The target is a bacterial protein containing a DUF433 domain. The site of interest spans helices, a short stretch of sheet and nearby loops, with a mix of aromatic, polar and charged side chains. The binder is a nanobody, and each candidate is made from the best design so far and compared with it. The structures are computed rather than measured, so read every effect on binding as a prediction.

Target sequence: MLVLTPKSYVEYRNDAYWVEGTRISLDSIVYTFRQGLSPESIVQSFPLLTLEQVYGAIAFYLANCTEIDAYLAAEEAAFDSMPQPLQASDPDLHNKLVAAKVARQQL

Starting nanobody: EVQVVESGGGLVQPGGSLRLSCAASGFSSSGIIGYYGWYRQAPGNQHERVAIIFLGGITEYPDSVKGRFTISRDNAKNTGYLQMNSLKSEDTAVYYCATRIGSPDTPRRVYWGQGTQVTVSS

Predicted structure:
């Protein structure tokens, strides 16, 4: 009697979702899928993935759209609201570094 | 420590071209650069994302630069590129590269470069 073990295609580690057993983020698959690419086209961009892994990640996304869309939106919002580049987040330090660079160039 | 360094900025006449580079280094050997993003900020303005490229090669651009800017990446060199063509005075800004680097074994982090000035003027 053969009993097949259910497979997991997506894991959550270090506050992110990953294709199980790989270093490919779920984000990478979902963004490509949202642009209308087929799983067969998607796998061409990820030579370390199998078509099975791509389909599994997409199935996981489709089964959990609301939660994953919220997760991706939070990631994008955090990215867009990350501290301003150095000059914006610490203008005094930035201005001092720029001034020192200009002074050295004028010597 | 992780470093992100932009280069390739400068002074260019309207209609000209520049190619910016974004080199990432100093991250864990297990780390993967998930994406590169290029942002710009002119004095007195909010920053604006002008390009992003994901690991699989998918790109996104706002309408303000679509057709003129092209982002690419060289994963072997851990470097992203922004080709800017048909430059306009409105493109004058400091350009910043942001990267997201991580793996299942390390926390994902966003790293910003110091910026490179692009000036488009006669």
């Amino acid at each position: 009697m053969l009993v097949l073990t259910p497979k997991s295609y997506v894991e959550y580690r270090n506050d992110a979702y990953w294709v199980e057993g790989t270093r490919i983020s779920l984000d990478s698959i979902v963004y490509t899928f949202r642009q209308g690419l087929s799983p067969e086209s998607i796998v061409q961009s990820f030579p370390l993935l199998t078509l099975e892994q791509v389909y599994g990640a997409i199935a996981f996304y489709l089964a959990n759209c609301t939660e994953i869309d919220a997760y991706l939106a939070a990631e994008e919002a955090a990215f867009d609201s990350m501290p301003q580049p150095l000059q914006a987040s610490d203008p005094d330090l930035h201005n001092k570094l720029v001034a020192a660079k200009v002074a050295r160039q004028q010597l | 420590e992780v470093q992100v360094v932009e280069s390739g900025g400068g002074l260019v006449q309207p209609g000209g071209s520049l190619r910016l580079s974004c080199a990432a280094s100093g991250f864990s050997s297990s780390g993967i650069i998930g994406y590169y993003g290029w942002y710009r900020q002119a004095p007195g303005n909010q920053h604006e994302r002008v390009a992003i490229i994901f690991l699989g090669g998918i790109t996104e651009y706002p309408d303000s630069v679509k057709g003129r800017f092209t982002i690419s990446r060289d994963n072997a060199k851990n470097t992203g590129y922004l080709q800017m063509n048909s430059l306009k005075s409105e493109d004058t800004a400091v350009y910043y590269c942001a990267t997201r680097i991580g793996s299942p074994d390390t926390p994902r982090r966003v790293y910003w470069g110091q910026g490179t000035q692009v000036t488009v003027s006669s």

Residues are numbered sequentially along each chain, not by an antibody scheme. Every substitution is in the nanobody, whose three binding loops are CDR1, CDR2 and CDR3.

## Candidate 1: G102A

G102, in CDR3, only grazes the target's W18. Which should bind more strongly, G102A or the starting design?

Prediction: The starting design, which stays. The variant cannot be placed confidently on the target. The loop may need glycine's small size or backbone freedom here.

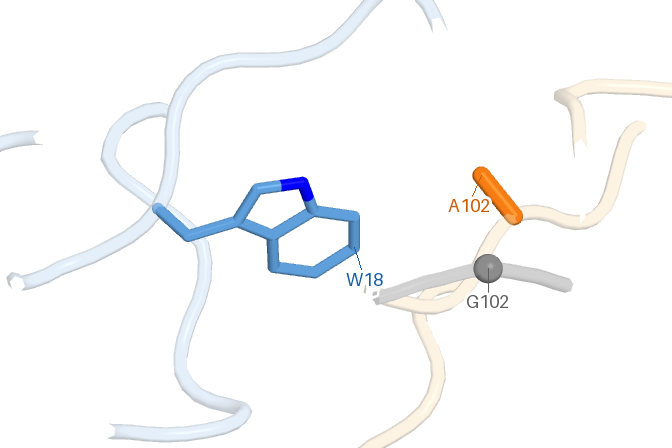
G102A beside target W18, with the old side chain gray, the new one orange and target residues blue. Here and below, any dashes link polar atoms that lie close in one sampled model; some don't hold up in repeat predictions, and the text doesn't count them.

## Candidate 2: P104Q

P104, in CDR3, rests against target R13, W18 and R23, while its backbone hydrogen-bonds to R13 and N14. Does P104Q diminish binding?

Prediction: Yes, greatly, and it is dropped. No reliable pose emerges. Proline's ring probably supplies both a compact packing surface and a fixed bend that presents the backbone to the target.

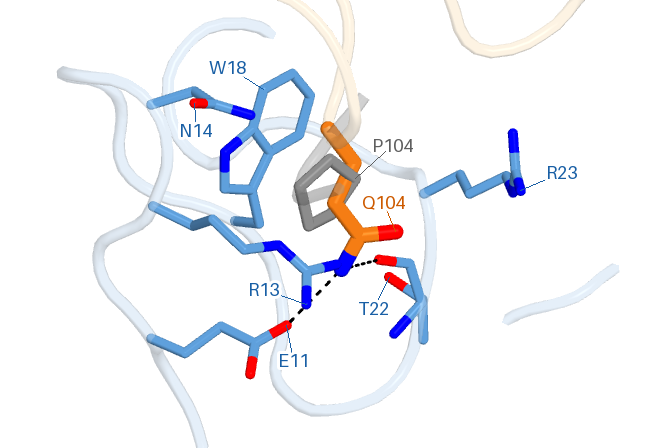
P104Q among target R13, N14, W18 and R23.

## Candidate 3: P107N

Another CDR3 proline, P107, lightly brushes target N14. Can P107N improve affinity?

Prediction: No, expected affinity drops sharply, so proline stays. The variant's placement is uncertain. Such a faint contact does not explain the loss, which may instead involve the loop's shape.

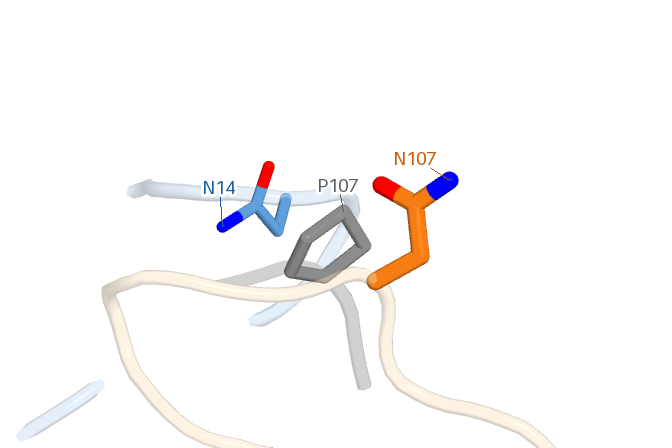
P107N next to target N14.

## Candidate 4: F54L/R100T

F54, in CDR2, lies against target Y31, and R100, in CDR3, forms a salt bridge with target E75. How does F54L/R100T rank against the starting design?

Prediction: The starting design binds more strongly and is kept. In a shifted pose, L54 still meets Y31, while T100 sits against target F79. Losing the salt bridge is a plausible cost, but its effect cannot be separated from that of losing the aromatic ring.

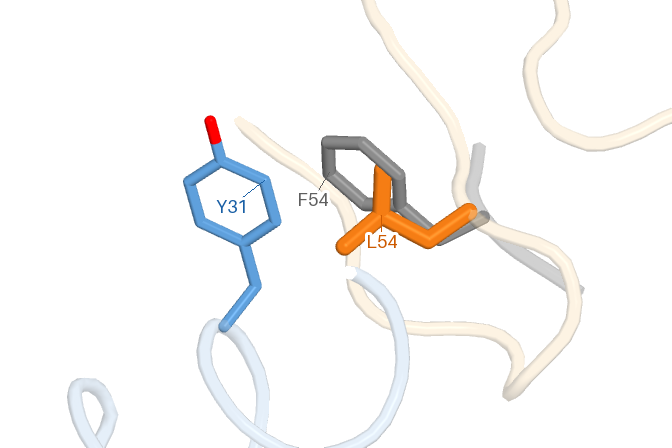
F54L with target Y31.

## Candidate 5: L55R

L55, in CDR2, makes a hydrophobic contact with target F46. Is binding weaker with L55R?

Prediction: Yes, far weaker, and leucine remains. The modelled complex is too uncertain to read contacts from. A long, charged side chain is probably a poor replacement for leucine against this aromatic patch.

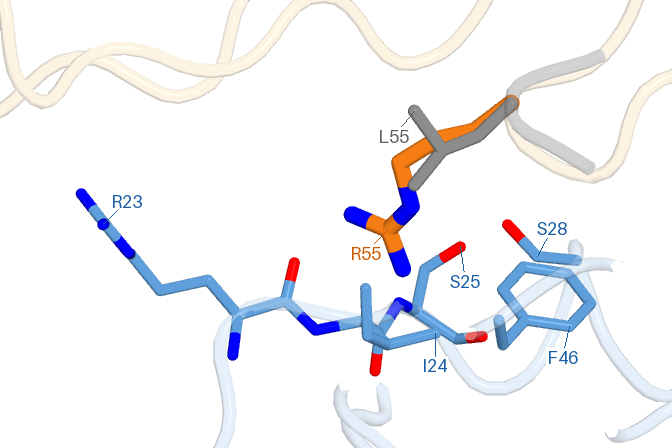
L55R, laid onto the earlier pose, near target R23, S25, S28 and F46.

## Candidate 6: I58L/S103D

I58, in CDR2, packs against target T32 and Q35, while S103, in CDR3, skims target N14, W18 and R23. Would I58L/S103D raise affinity?

Prediction: No, computed affinity falls steeply, and the pair is discarded. No dependable binding mode appears. Either the altered branching at 58 or the new charge at 103 could be responsible, as could both.

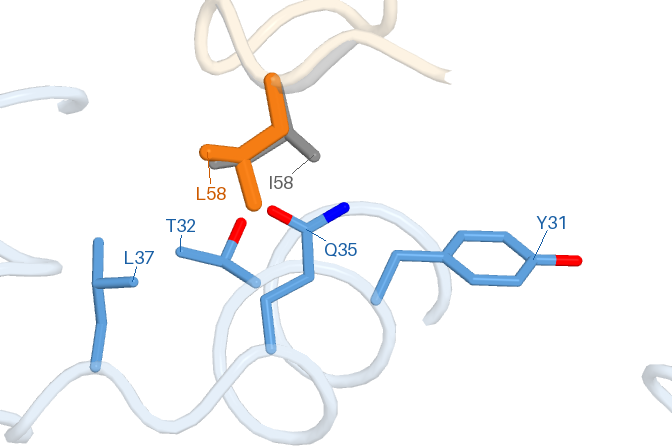
I58L, laid onto the earlier pose, with target Y31, T32, Q35 and L37.

## Candidate 7: I32D

I32, in CDR1, makes only marginal contact with target R23. Which holds the target more tightly, I32D or the starting design?

Prediction: The variant appears stronger and becomes the best design so far. The pose shifts, and D32 forms a salt bridge with R23. The likely gain comes from giving a positive target residue a negative partner where a hydrophobic side chain was doing little.

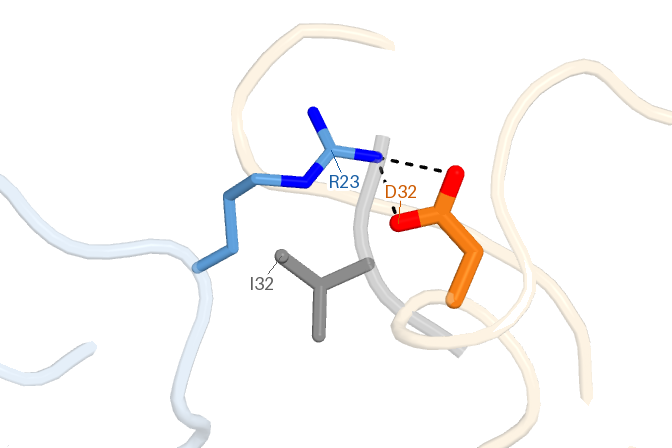
I32D beside target R23.

## Candidate 8: P104M

With D32 in place, the binder's P104 still nestles against target R13, W18 and R23 and keeps its backbone hydrogen bond to N14. Does P104M reduce binding?

Prediction: Yes, severely, so it is set aside. The variant has no well-defined pose. Since hydrophobic methionine fares badly just as polar glutamine does, proline's shape and rigidity seem to matter more than its greasiness.

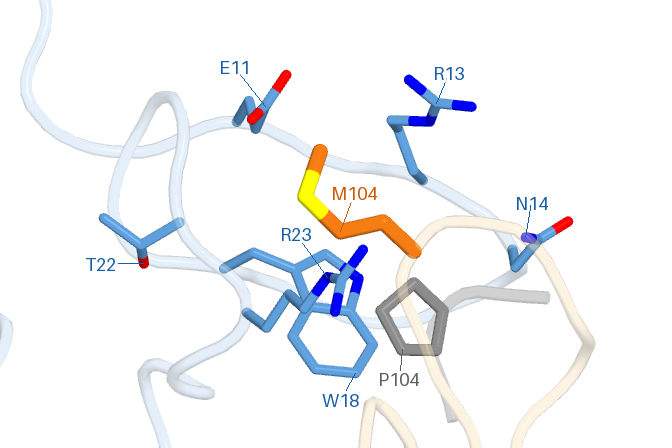
P104M among target R13, N14, W18 and R23.

## Candidate 9: G102W

The binder's G102 remains just within reach of target W18. Does the large aromatic ring of G102W improve affinity?

Prediction: No, affinity is expected to be much lower, and glycine stays. The complex cannot be modelled with confidence. Together with the alanine result, this suggests that the loop has little tolerance for a side chain here.

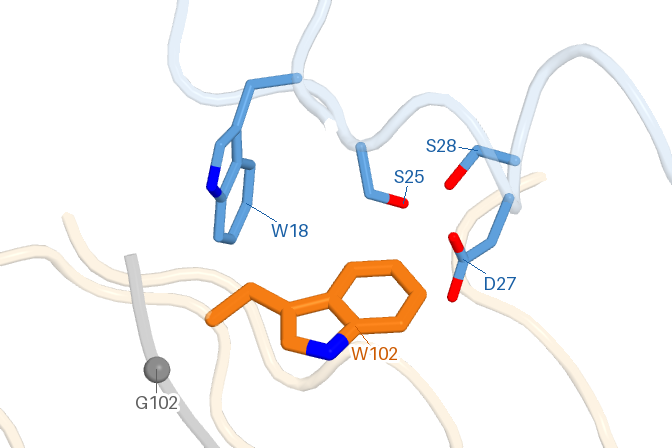
G102W, laid onto the earlier pose, with target W18, S25, D27 and S28.

## Candidate 10: S29E/P104E

S29, in CDR1, grazes target R23, and P104 lies against target R13, W18 and R23. Which binds better, S29E/P104E or the best design so far?

Prediction: The best design so far, by a wide margin. The variant finds no convincing pose, despite offering acids near two arginines. Earlier results make the loss of P104 the likelier cause, though S29E is not tested alone.

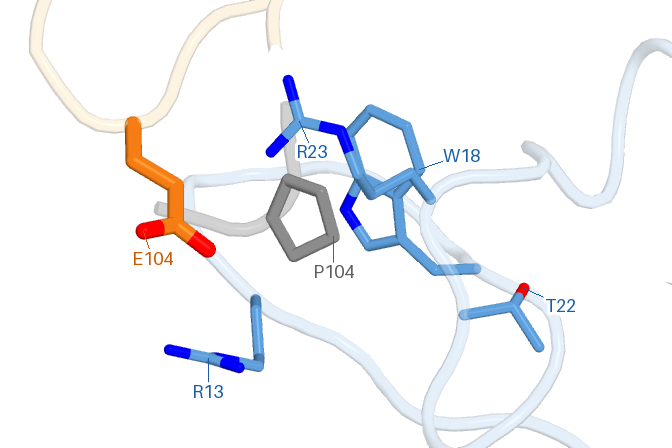
P104E, laid onto the earlier pose, with target R13, W18, T22 and R23.

## Candidate 11: V110T

V110, in CDR3, touches target F79 in the starting design but has no steady contact in the current one. Is binding diminished by V110T?

Prediction: No, it is enhanced, and T110 joins D32 in the best design so far. T110 packs against F79, while the binder's W112 loses contact with target Q84. Threonine keeps valine's branched shape but adds a hydroxyl, which may suit a partly exposed spot beside the ring.

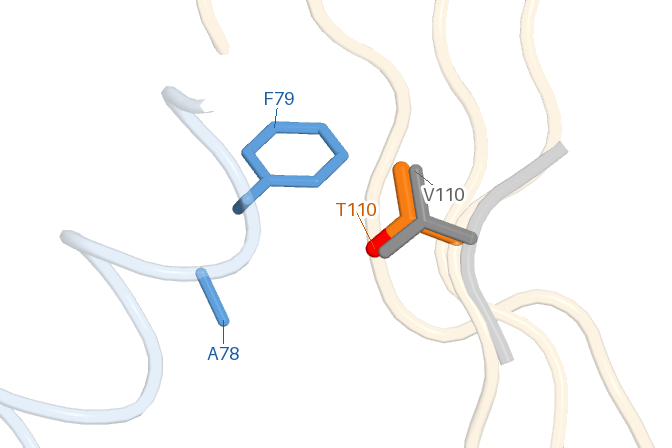
V110T near target A78 and F79.

## Candidate 12: Y36N

Y36, in CDR1, has no consistent contact with the target. Might Y36N increase affinity?

Prediction: No, modelled affinity drops, and tyrosine is retained. N36 only brushes target F79. Elsewhere, binder Y35, L55 and D105 gain contacts with target Y31, S28 and R23, respectively, but binder Y39 stops packing against target D80, and binder R108 leaves target W18. The tyrosine may help by positioning its neighbours.

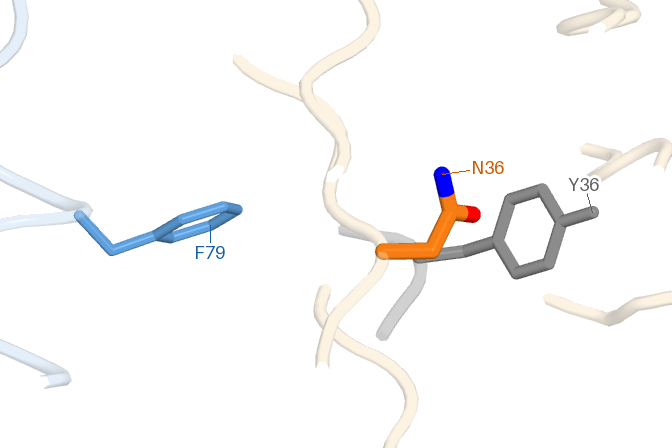
Y36N with target F79.

## Candidate 13: R108Y

R108, in CDR3, forms salt bridges with target D27 and E75, hydrogen-bonds to Y71 and leans on W18. How does R108Y compare with the best design so far?

Prediction: The design with arginine binds more strongly and stays. Y108 lies against target A16, W18 and S25 in a shifted pose, with other contacts both gained and lost. The new packing apparently cannot replace arginine's polar network.

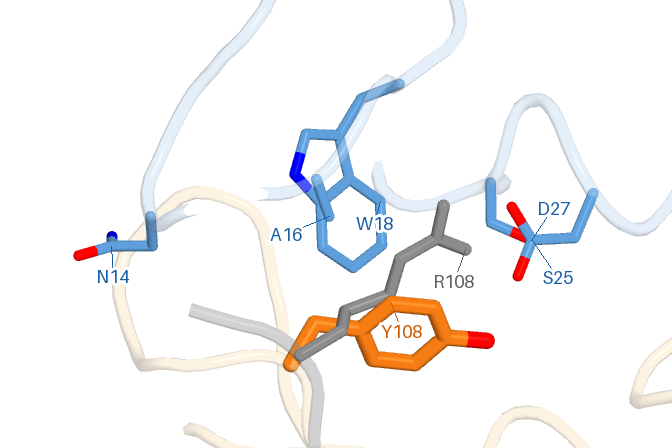
R108Y with target A16, W18, S25 and D27, the old binder laid onto the new pose.

## Candidate 14: Y36A/L55I

The binder's Y36 has no steady target partner, while its L55 rests on target F46. Does Y36A/L55I weaken binding?

Prediction: Yes, and neither substitution is kept. I55 contacts target S28 instead of F46, and A36 scarcely reaches target F79. As with Y36N, binder D105 gains a salt bridge to target R23 while binder R108 loses target W18. That echo points toward the missing tyrosine, although L55I may contribute.

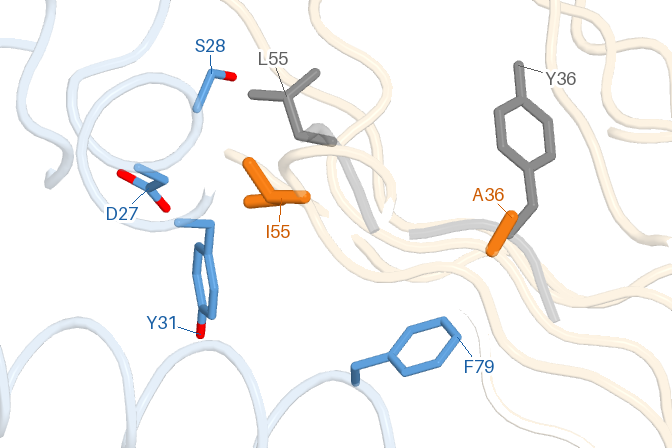
Y36A/L55I with target D27, S28, Y31 and F79, the old binder laid onto the new pose.

## Candidate 15: Y35I

Y35, in CDR1, hydrogen-bonds to target D27 and packs against Y31, E75 and F79. Is affinity any higher with Y35I?

Prediction: No, expected affinity is about steady, and the best design so far is unchanged. I35 keeps only the F79 contact, suggesting that tyrosine's other interactions bring little net benefit.

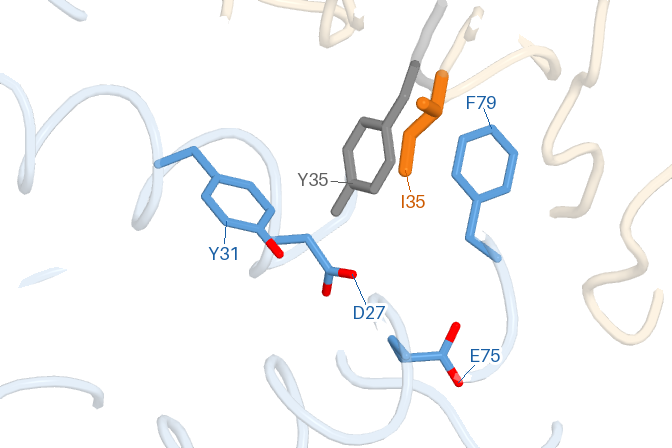
Y35I among target D27, Y31, E75 and F79.

## Candidate 16: Y35R/I58V

The binder's Y35 touches target D27, Y31, E75 and F79, and its I58 meets target T32 and Q35. Which is the stronger binder, Y35R/I58V or the best design so far?

Prediction: The variant appears stronger, and both substitutions are carried forward. R35 keeps the F79 contact and forms salt bridges with target D27, E75 and E76, while the binder's framework R49 also gains one with E76. V58 keeps isoleucine's partners. Matching the acidic cluster is the likely benefit, but neither substitution is tested alone.

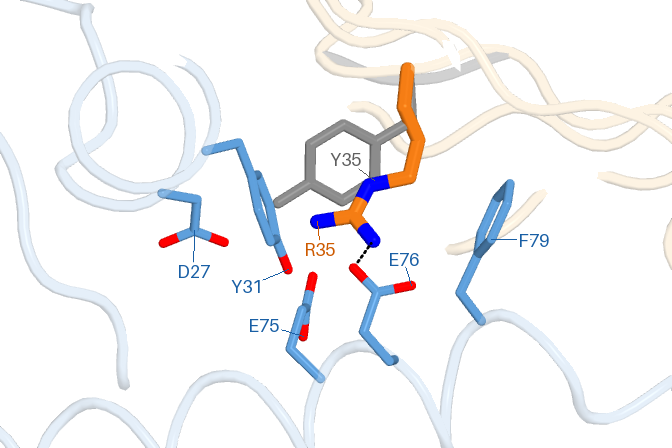
Y35R with target D27, E75, E76 and F79, the old binder laid onto the new pose.

## Candidate 17: T106E

T106, in CDR3, makes glancing contact with target N14. Does binding suffer with T106E?

Prediction: No, it looks about the same, and the substitution is not adopted. E106 also just grazes N14, and binder D105 gains a backbone hydrogen bond to that residue. The added charge probably faces mostly solvent.

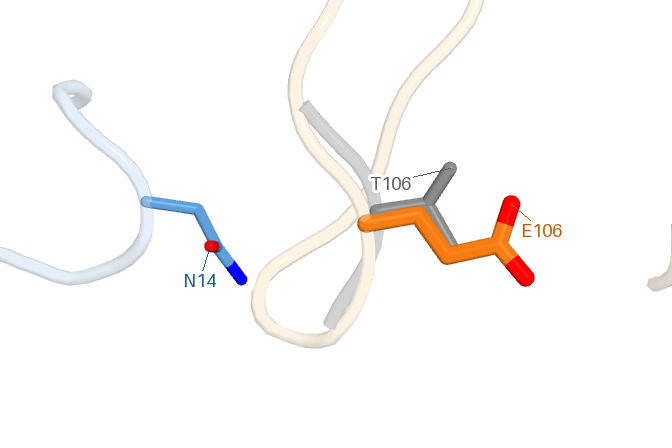
T106E beside target N14.

## Candidate 18: P107T

The binder's P107 now packs against target N14. Would P107T improve affinity?

Prediction: No, computed affinity holds roughly level, so proline stays. T107 touches N14 only lightly. Proline therefore seems dispensable here, despite the large loss with asparagine. Threonine's branching may preserve the loop better, though the two substitutions are made in different designs.

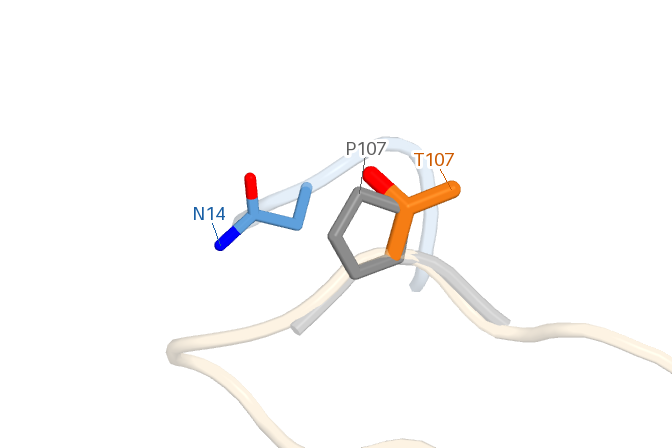
P107T beside target N14.

## Candidate 19: S103D/P104W

The binder's S103 skims target N14, W18 and R23, and its P104 sits against R13, W18 and R23 with a backbone hydrogen bond to N14. Where does S103D/P104W rank against the best design so far?

Prediction: It binds more weakly and is not kept. In a shifted pose, D103 forms a salt bridge with R23. W104 packs against target R13, G21, T22 and R23, with backbone hydrogen bonds to R13 and N14, but misses W18. Binder D105 loses its salt bridge to R13, and framework H47 and Y96 lose target M82. These losses seem to outweigh the gains, though the two substitutions cannot be separated.

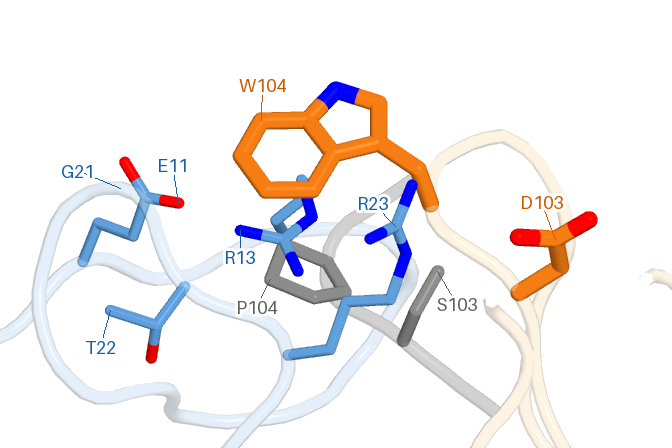
S103D/P104W with target R13, G21, T22 and R23, the old binder laid onto the new pose.

## The final design

The overall best is candidate 16, which carries I32D/Y35R/I58V/V110T. It is predicted to bind far better than the starting design, and its interface is modelled with confidence.

Final nanobody: EVQVVESGGGLVQPGGSLRLSCAASGFSSSGDIGRYGWYRQAPGNQHERVAIIFLGGVTEYPDSVKGRFTISRDNAKNTGYLQMNSLKSEDTAVYYCATRIGSPDTPRRTYWGQGTQVTVSS

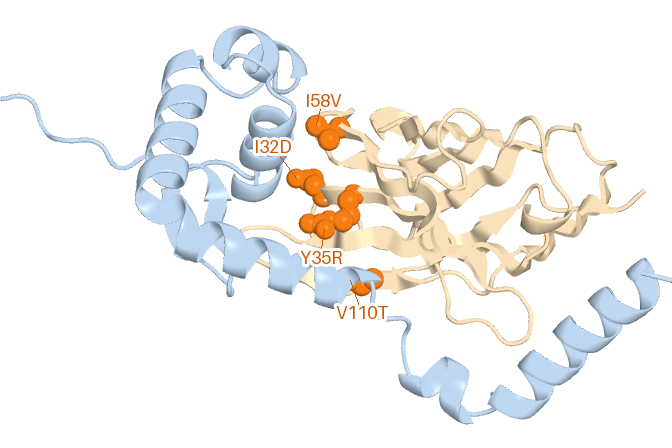
The final complex, with the target pale blue, the binder pale orange and side chains that differ from the start as orange spheres.

## What this target wants

The predictions favor matching charges on two patches. The target's acidic D27, E75, E76 and D80 are met by binder arginines at 35, 49, 100 and 108, while its basic R23 and R13 pair with binder aspartates at 32 and 105.

They also favor close packing around the target's aromatic rings. Target F79 is surrounded by binder R35, Y39, I52, A98, R100 and T110, with threonine preferred to valine at 110. In CDR2, F54 and L55 cover target Y31 and F46, and a small branched residue at 58 meets target T32 and Q35. Near target W18, CDR3 does best with glycine at 102 and proline at 104.

The predictions argue against replacing either of those two residues, trading R108 for tyrosine, or putting arginine at 55 or asparagine at 107. They also favor keeping the binder's Y36: like G102, it hardly touches the target, yet every candidate that replaces it is predicted to bind more weakly.